# Mutational analysis of a nanobody against a Nonomuraea PH domain-containing protein

The target is a PH domain-containing protein from Nonomuraea.

Target sequence: MSLVLNPVWWDQGRPGPVAMGALIATDRLLSYVTNEETVFTLARADIRASWRPLRVDLTGAGRRFRLRFLPPGALMRPTGVLQARRKSRALRSWLAATGERPAA

Starting nanobody, numbered sequentially rather than by an antibody scheme: QLQLVESGGGLVQAGGSLRLSCTASGSTDLMGWFRQGPGKEREFVASISTKSGSTYYADSVKGRFTISRDNAKNTLYLQMNSLKSEDTAVYYCAAIPSPSNRYGELHWGKGTRVTVSS

In silico complex, binder last:
Amino acid sequence: MSLVLNPVWWDQGRPGPVAMGALIATDRLLSYVTNEETVFTLARADIRASWRPLRVDLTGAGRRFRLRFLPPGALMRPTGVLQARRKSRALRSWLAATGERPAA
Amino acid sequence: QLQLVESGGGLVQAGGSLRLSCTASGSTDLMGWFRQGPGKEREFVASISTKSGSTYYADSVKGRFTISRDNAKNTLYLQMNSLKSEDTAVYYCAAIPSPSNRYGELHWGKGTRVTVSS
């Protein structure tokens, strides 16, 4: 299954603007890209996720990425929350999918 | 069902330019280009939001490739400049149909082959 989650915000855990970009999930890879850079590309098998309401912490390749499905500082509105929940559910489902592993 | 038809692929010398096109049969919320090189996974190249026009690019193509869209023709373009042998791949148009729930499953074209010779 391939999907795009856009927008998704990357909280870098420091003062300054929160990056905005797209999560792109294809066969076995997850990438996060902004208008400035490709922030990461991780194999699904290497990703560990810690889920929070409307947020996820992804760990892979020795790095940790804090992603949000609502804009930072946004007031909670029902339509925005529903869309954020759908994004979170879709990524969770993709991460849980068992992909065919390559032959050794 | 949304259909995507790519065109514009071909053989081009390194350093050259090529423009890919993709016509969509229906409304989209997002369109993009992906590519699959020999023996590699399909990778993201560029995307454009239909409504805002916001663009994203893979680092490997930034500054060389430009994604754009003609809303009246429902057509997506990829202008590829300063082509390198590493750009050799089948290029796929992809899109999220409208209306979507913001995350949308990608729909794919059949692809157009680009070969960059040195």

Nothing here is measured experimentally; all structures and binding effects are computational predictions.

## 1. I96M

For the I96M variant, the predicted strength of binding shrinks. The mutation replaces a β-branched side chain near the start of the binder's CDR3 with a longer, more flexible one. Neither parent nor variant can be placed reliably on the target, so contacts cannot explain the loss.

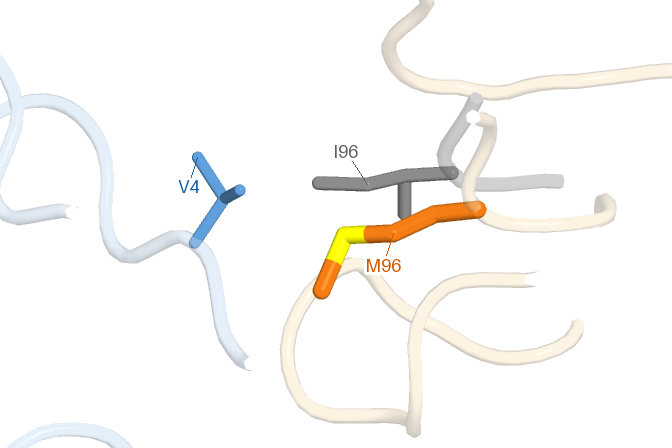
I96M beside target Val4, with the old side chain in gray, the new one in orange and target residues in blue. Dashes in these pictures mark polar contacts in a single prediction; only those that persist from model to model count as bonds in the text.

## 2. Y103N

The short version for Y103N is that binding is predicted to worsen. Again, neither complex has a dependable geometry. Asparagine offers much less surface than tyrosine, which suggests that the ring is useful at this CDR3 position.

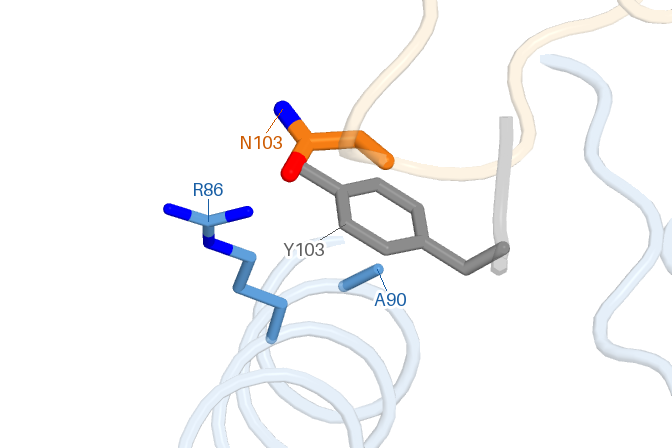
Y103N near target Arg86 and Ala90, with the old binder superimposed on the new pose.

## 3. R102D

Relative to the parent, R102D makes the nanobody a better predicted binder, and this variant becomes the parent. The complex now has a well-defined pose, in which binder Asp102 only grazes target Val4, Leu5 and Asn6. Such light contact explains little, but the charge reversal may suit a loop that lies near target Arg86 and Lys87.

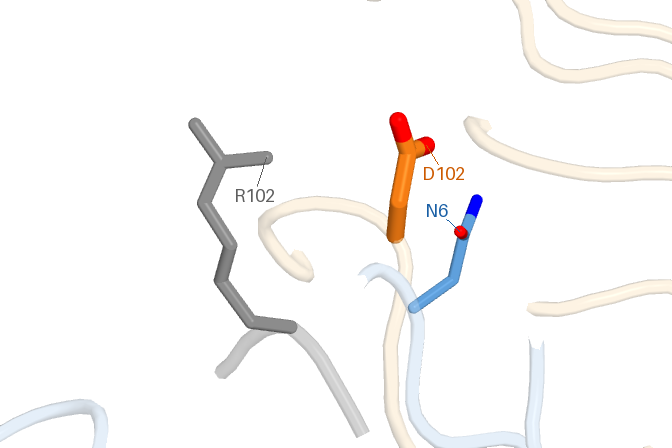
R102D near target Asn6, with the old binder superimposed on the new pose.

## 4. Y56E

With Y56E, binding is expected to be severely compromised. In the parent, Tyr56 hydrogen-bonds to target Asn6 and rests against Gly21, Ala22, Val33, Thr34 and Asn35, a patch formed mostly by target strands. The variant has no reliable pose, plausibly because glutamate removes the ring and brings a charge to an uncharged surface.

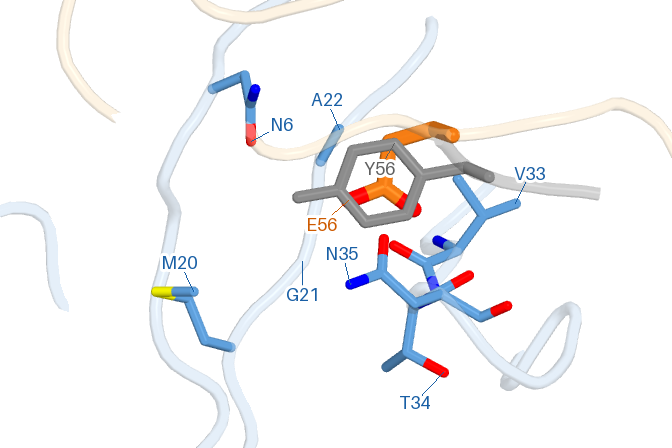
Y56E with target Asn6, Met20 to Ala22 and Val33 to Asn35.

## 5. I96W

Relative to the parent, I96W is predicted to bind far worse. Binder Ile96 makes a hydrophobic contact with target Val4, whereas the tryptophan variant cannot be docked with confidence. Together with the methionine result, this suggests a preference for a compact, branched side chain.

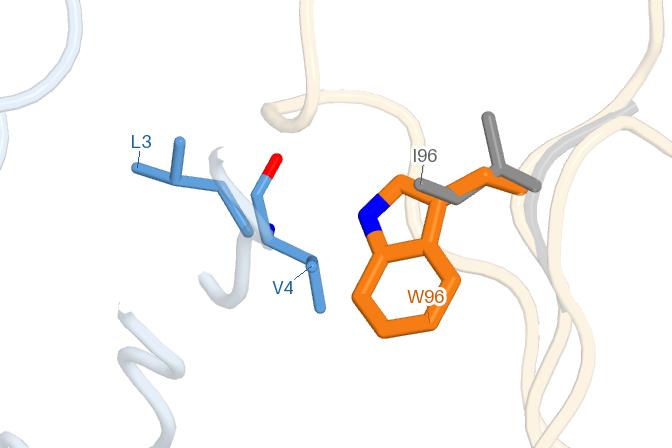
I96W near target Leu3 and Val4, with the variant overlaid on the parent's pose.

## 6. G104W

For the G104W variant, computed binding strength falls sharply. Binder Gly104 forms a backbone-to-backbone hydrogen bond with Val4 in a target strand, and with tryptophan no clear binding mode remains. An indole probably cannot fit where the main chains approach so closely.

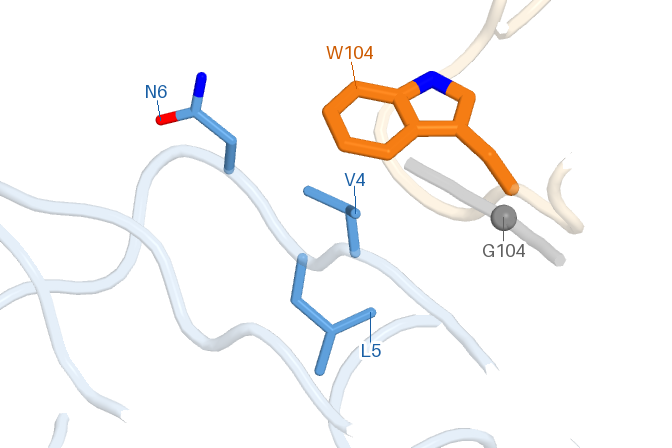
G104W beside target Val4, Leu5 and Asn6.

## 7. Y103D

In short, Y103D gives much worse predicted binding. Binder Tyr103 lies against target Leu5 and the helical residues Arg86 and Lys87, while the variant's placement is uncertain. Although aspartate might seem a match for those basic residues, its failure and that of asparagine imply that broad packing matters more here than charge.

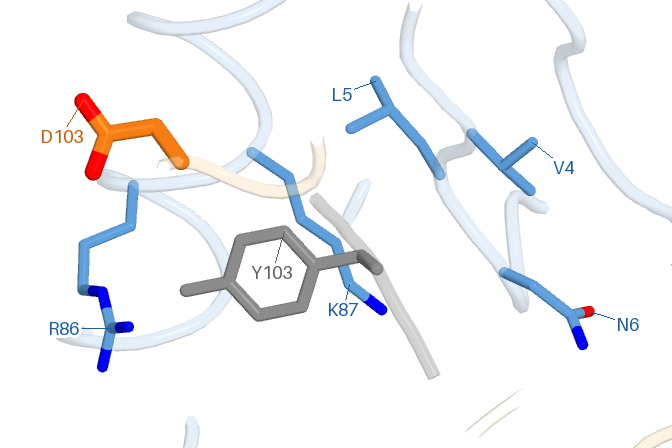
Y103D overlaid on the parent's pose, with target Val4 to Asn6, Arg86 and Lys87.

## 8. L106Y

L106Y makes the nanobody a far poorer predicted binder than its parent. Binder Leu106 pairs its backbone with that of target Ser2 and nestles against Ser2, Leu3 and Val4. The variant lacks a trustworthy pose, perhaps because the larger, rigid ring disturbs both the packing and the backbone pairing.

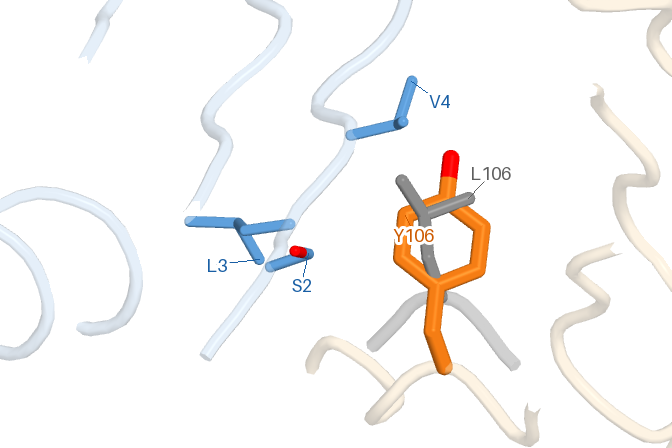
L106Y beside target Ser2, Leu3 and Val4.

## 9. Y56Q

If Y56Q is introduced, modelled binding is badly compromised. The parent's Tyr56 bonds to target Asn6 and covers the patch around Ala22 and Val33, but no convincing complex emerges with glutamine. Since glutamine is neutral, charge alone is unlikely to account for the glutamate result.

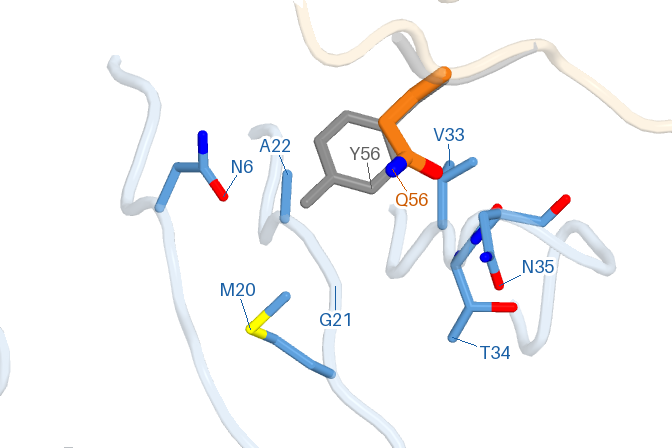
Y56Q overlaid on the parent's pose, with target Asn6, Met20 to Ala22 and Val33 to Asn35.

## 10. G104T

Compared with the parent, G104T is expected to bind far worse. The pose in which binder Gly104 bonds to the backbone of target Val4 gives way to an uncertain one. Threonine is much smaller than tryptophan, so the position may need glycine's minimal size or its backbone freedom.

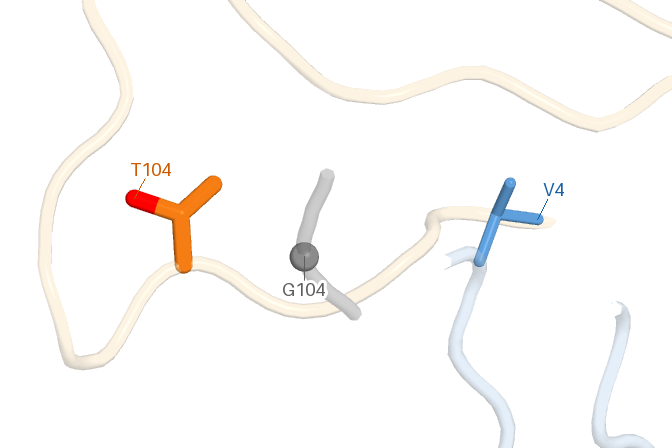
G104T near target Val4, with the variant overlaid on the parent's pose.

## 11. N101G

For the N101G variant, predicted binding strength grows, and the mutation joins R102D in the parent. Binder Asn101 only brushes target Asn6 and Gln83, and Gly101 makes no persistent contact. Elsewhere, binder Arg42 gains a backbone hydrogen bond to target Thr26. The benefit appears indirect, with glycine perhaps letting the loop relax and the nanobody seat better.

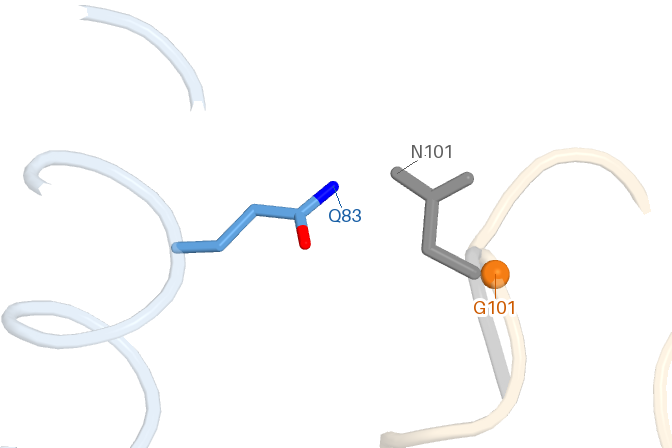
N101G near target Gln83.

## 12. S54Q

The short version for S54Q is better predicted binding, and it too is carried forward. Binder Ser54 has no lasting contact with the target, whereas Gln54 hydrogen-bonds to target Asn6. The longer side chain presumably spans a gap that serine cannot. Binder Glu105 also comes to rest against target Met1.

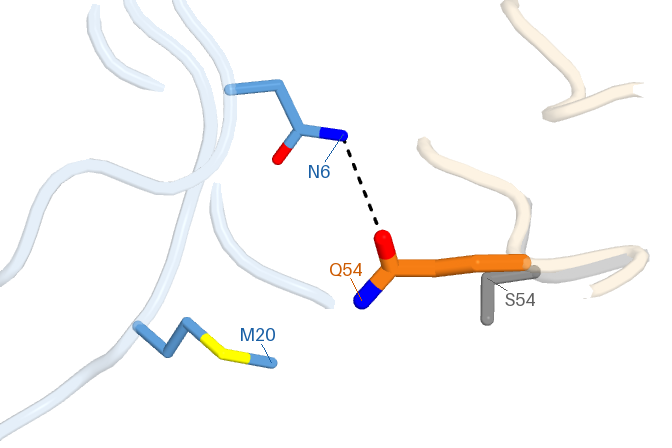
S54Q with target Asn6 and Met20.

## 13. D29N

D29N leaves the nanobody a roughly equivalent predicted binder, and the parent is retained. Neither Asp29 nor Asn29 engages the target steadily, which fits the indifference to charge. Binder Asp102 gains a main-chain hydrogen bond with target Asn6, while binder Tyr103 loses its packing against target Arg86, with no evident net effect.

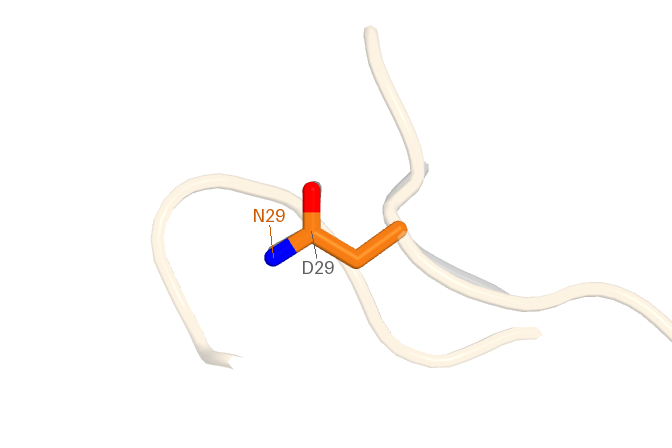
D29N, with no target residue close enough to draw.

## 14. Y56Q

If Y56Q is made in the current parent, binding is again expected to be severely compromised. This time the contacts can be read: binder Gln56 merely skims target Asn6, Gly21, Ala22, Val33 and Thr34, lacking tyrosine's hydrogen bond and close packing. Binder Asp102 gains a backbone bond with target Asn6, and binder Tyr103 trades target Gln83 for Ala90, but these shifts evidently do not compensate.

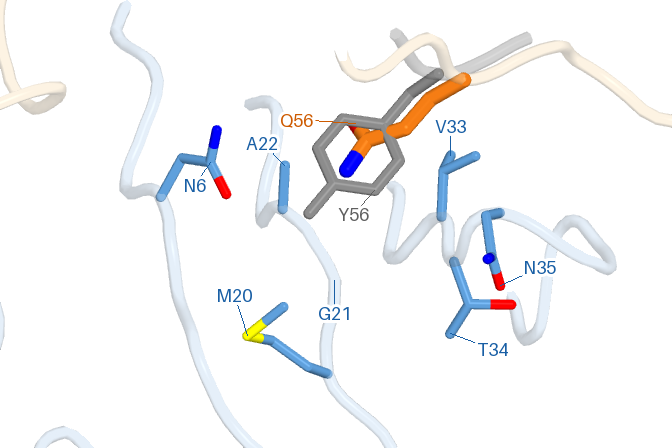
Y56Q with target Asn6, Met20 to Ala22 and Val33 to Asn35.

## 15. Y56M

Relative to the parent, Y56M is predicted to bind worse. Binder Met56 keeps the packing against target Ala22 and Val33 but loses the rest of the patch and the bond to Asn6. This remaining hydrophobic contact may be why methionine costs less than glutamine or glutamate.

Elsewhere, binder Ile96 gains contact with target Val4, and binder Asp102 a backbone bond with target Asn6. Binder Tyr103 exchanges target Gln83 and Lys87 for Ala90.

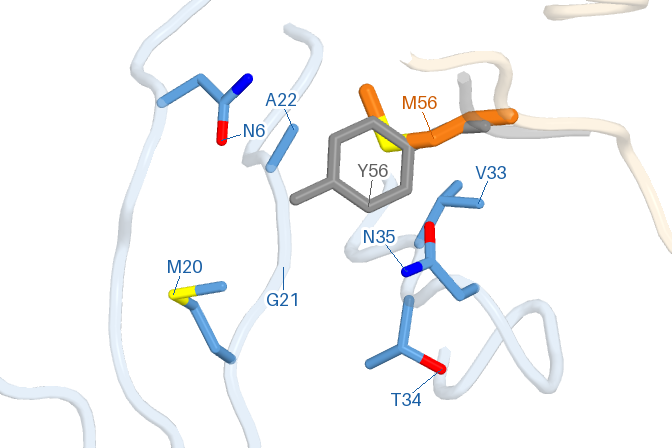
Y56M with target Asn6, Met20 to Ala22 and Val33 to Asn35.

## 16. D102G

For the D102G variant, predicted binding strength shrinks. Where binder Asp102 makes only glancing contact, Gly102 forms a main-chain hydrogen bond with target Asn6, and binder Ile96 and Tyr103 pick up target Val4 and Ala90, respectively. However, the hydrogen bonds from binder Arg42 to target Thr26 and from binder Tyr56 to target Asn6 disappear, as does the contact of Tyr103 with target Gln83. Aspartate may therefore help, through charge or loop shape, to position the wider interface.

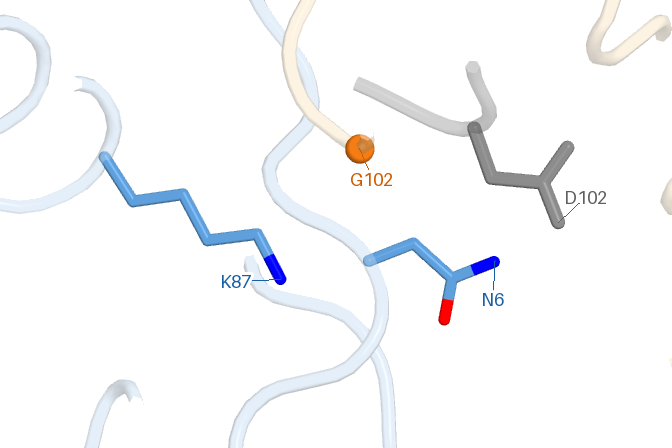
D102G with target Asn6 and Lys87.

## The preferred design and what the target favors

The best design is R102D+N101G+S54Q, which has a confidently modelled interface and is predicted to bind far better than the starting nanobody.

Final sequence: QLQLVESGGGLVQAGGSLRLSCTASGSTDLMGWFRQGPGKEREFVASISTKSGQTYYADSVKGRFTISRDNAKNTLYLQMNSLKSEDTAVYYCAAIPSPSGDYGELHWGKGTRVTVSS

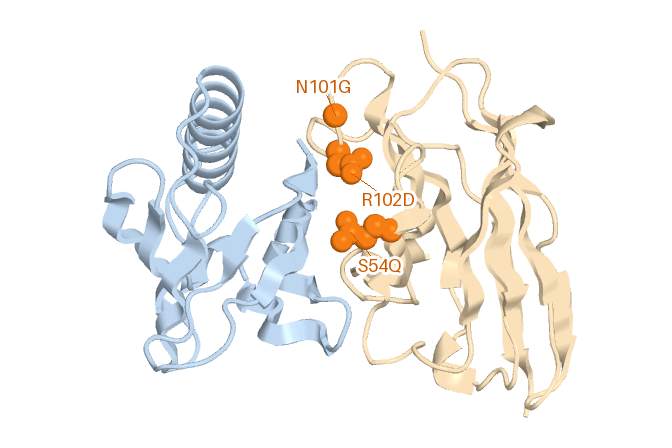
The whole final complex, with the target in pale blue, the binder in pale orange and side chains that differ from the start as orange spheres.

The predictions favor a binder that pairs its backbone with the target's N-terminal segment, using glycine at 104 against target Val4 and leucine at 106 against target Ser2. They also favor tyrosine at 56, to cover the target's Ala22 and Val33 patch while bonding to Asn6, and tyrosine at 103, to lie between target Leu5 and the helix bearing Gln83, Arg86 and Lys87. Around this core, the preferred binder residues are a glutamine at 54 that reaches target Asn6, isoleucine at 96, glycine at 101 and aspartate at 102.

Other modelled contacts remain untested by mutation. Binder Phe34 and Phe44 meet target Ile24, binder Glu41 and Arg42 form salt bridges with target Arg28 and Asp27, respectively, and binder Asp59 and Lys62 hydrogen-bond to the target stretch from Asn35 to Thr38.

The predictions disfavor replacing either core tyrosine with a non-aromatic residue, adding a side chain at 104, placing longer or bulkier residues at 96 or 106, and using arginine or glycine at 102.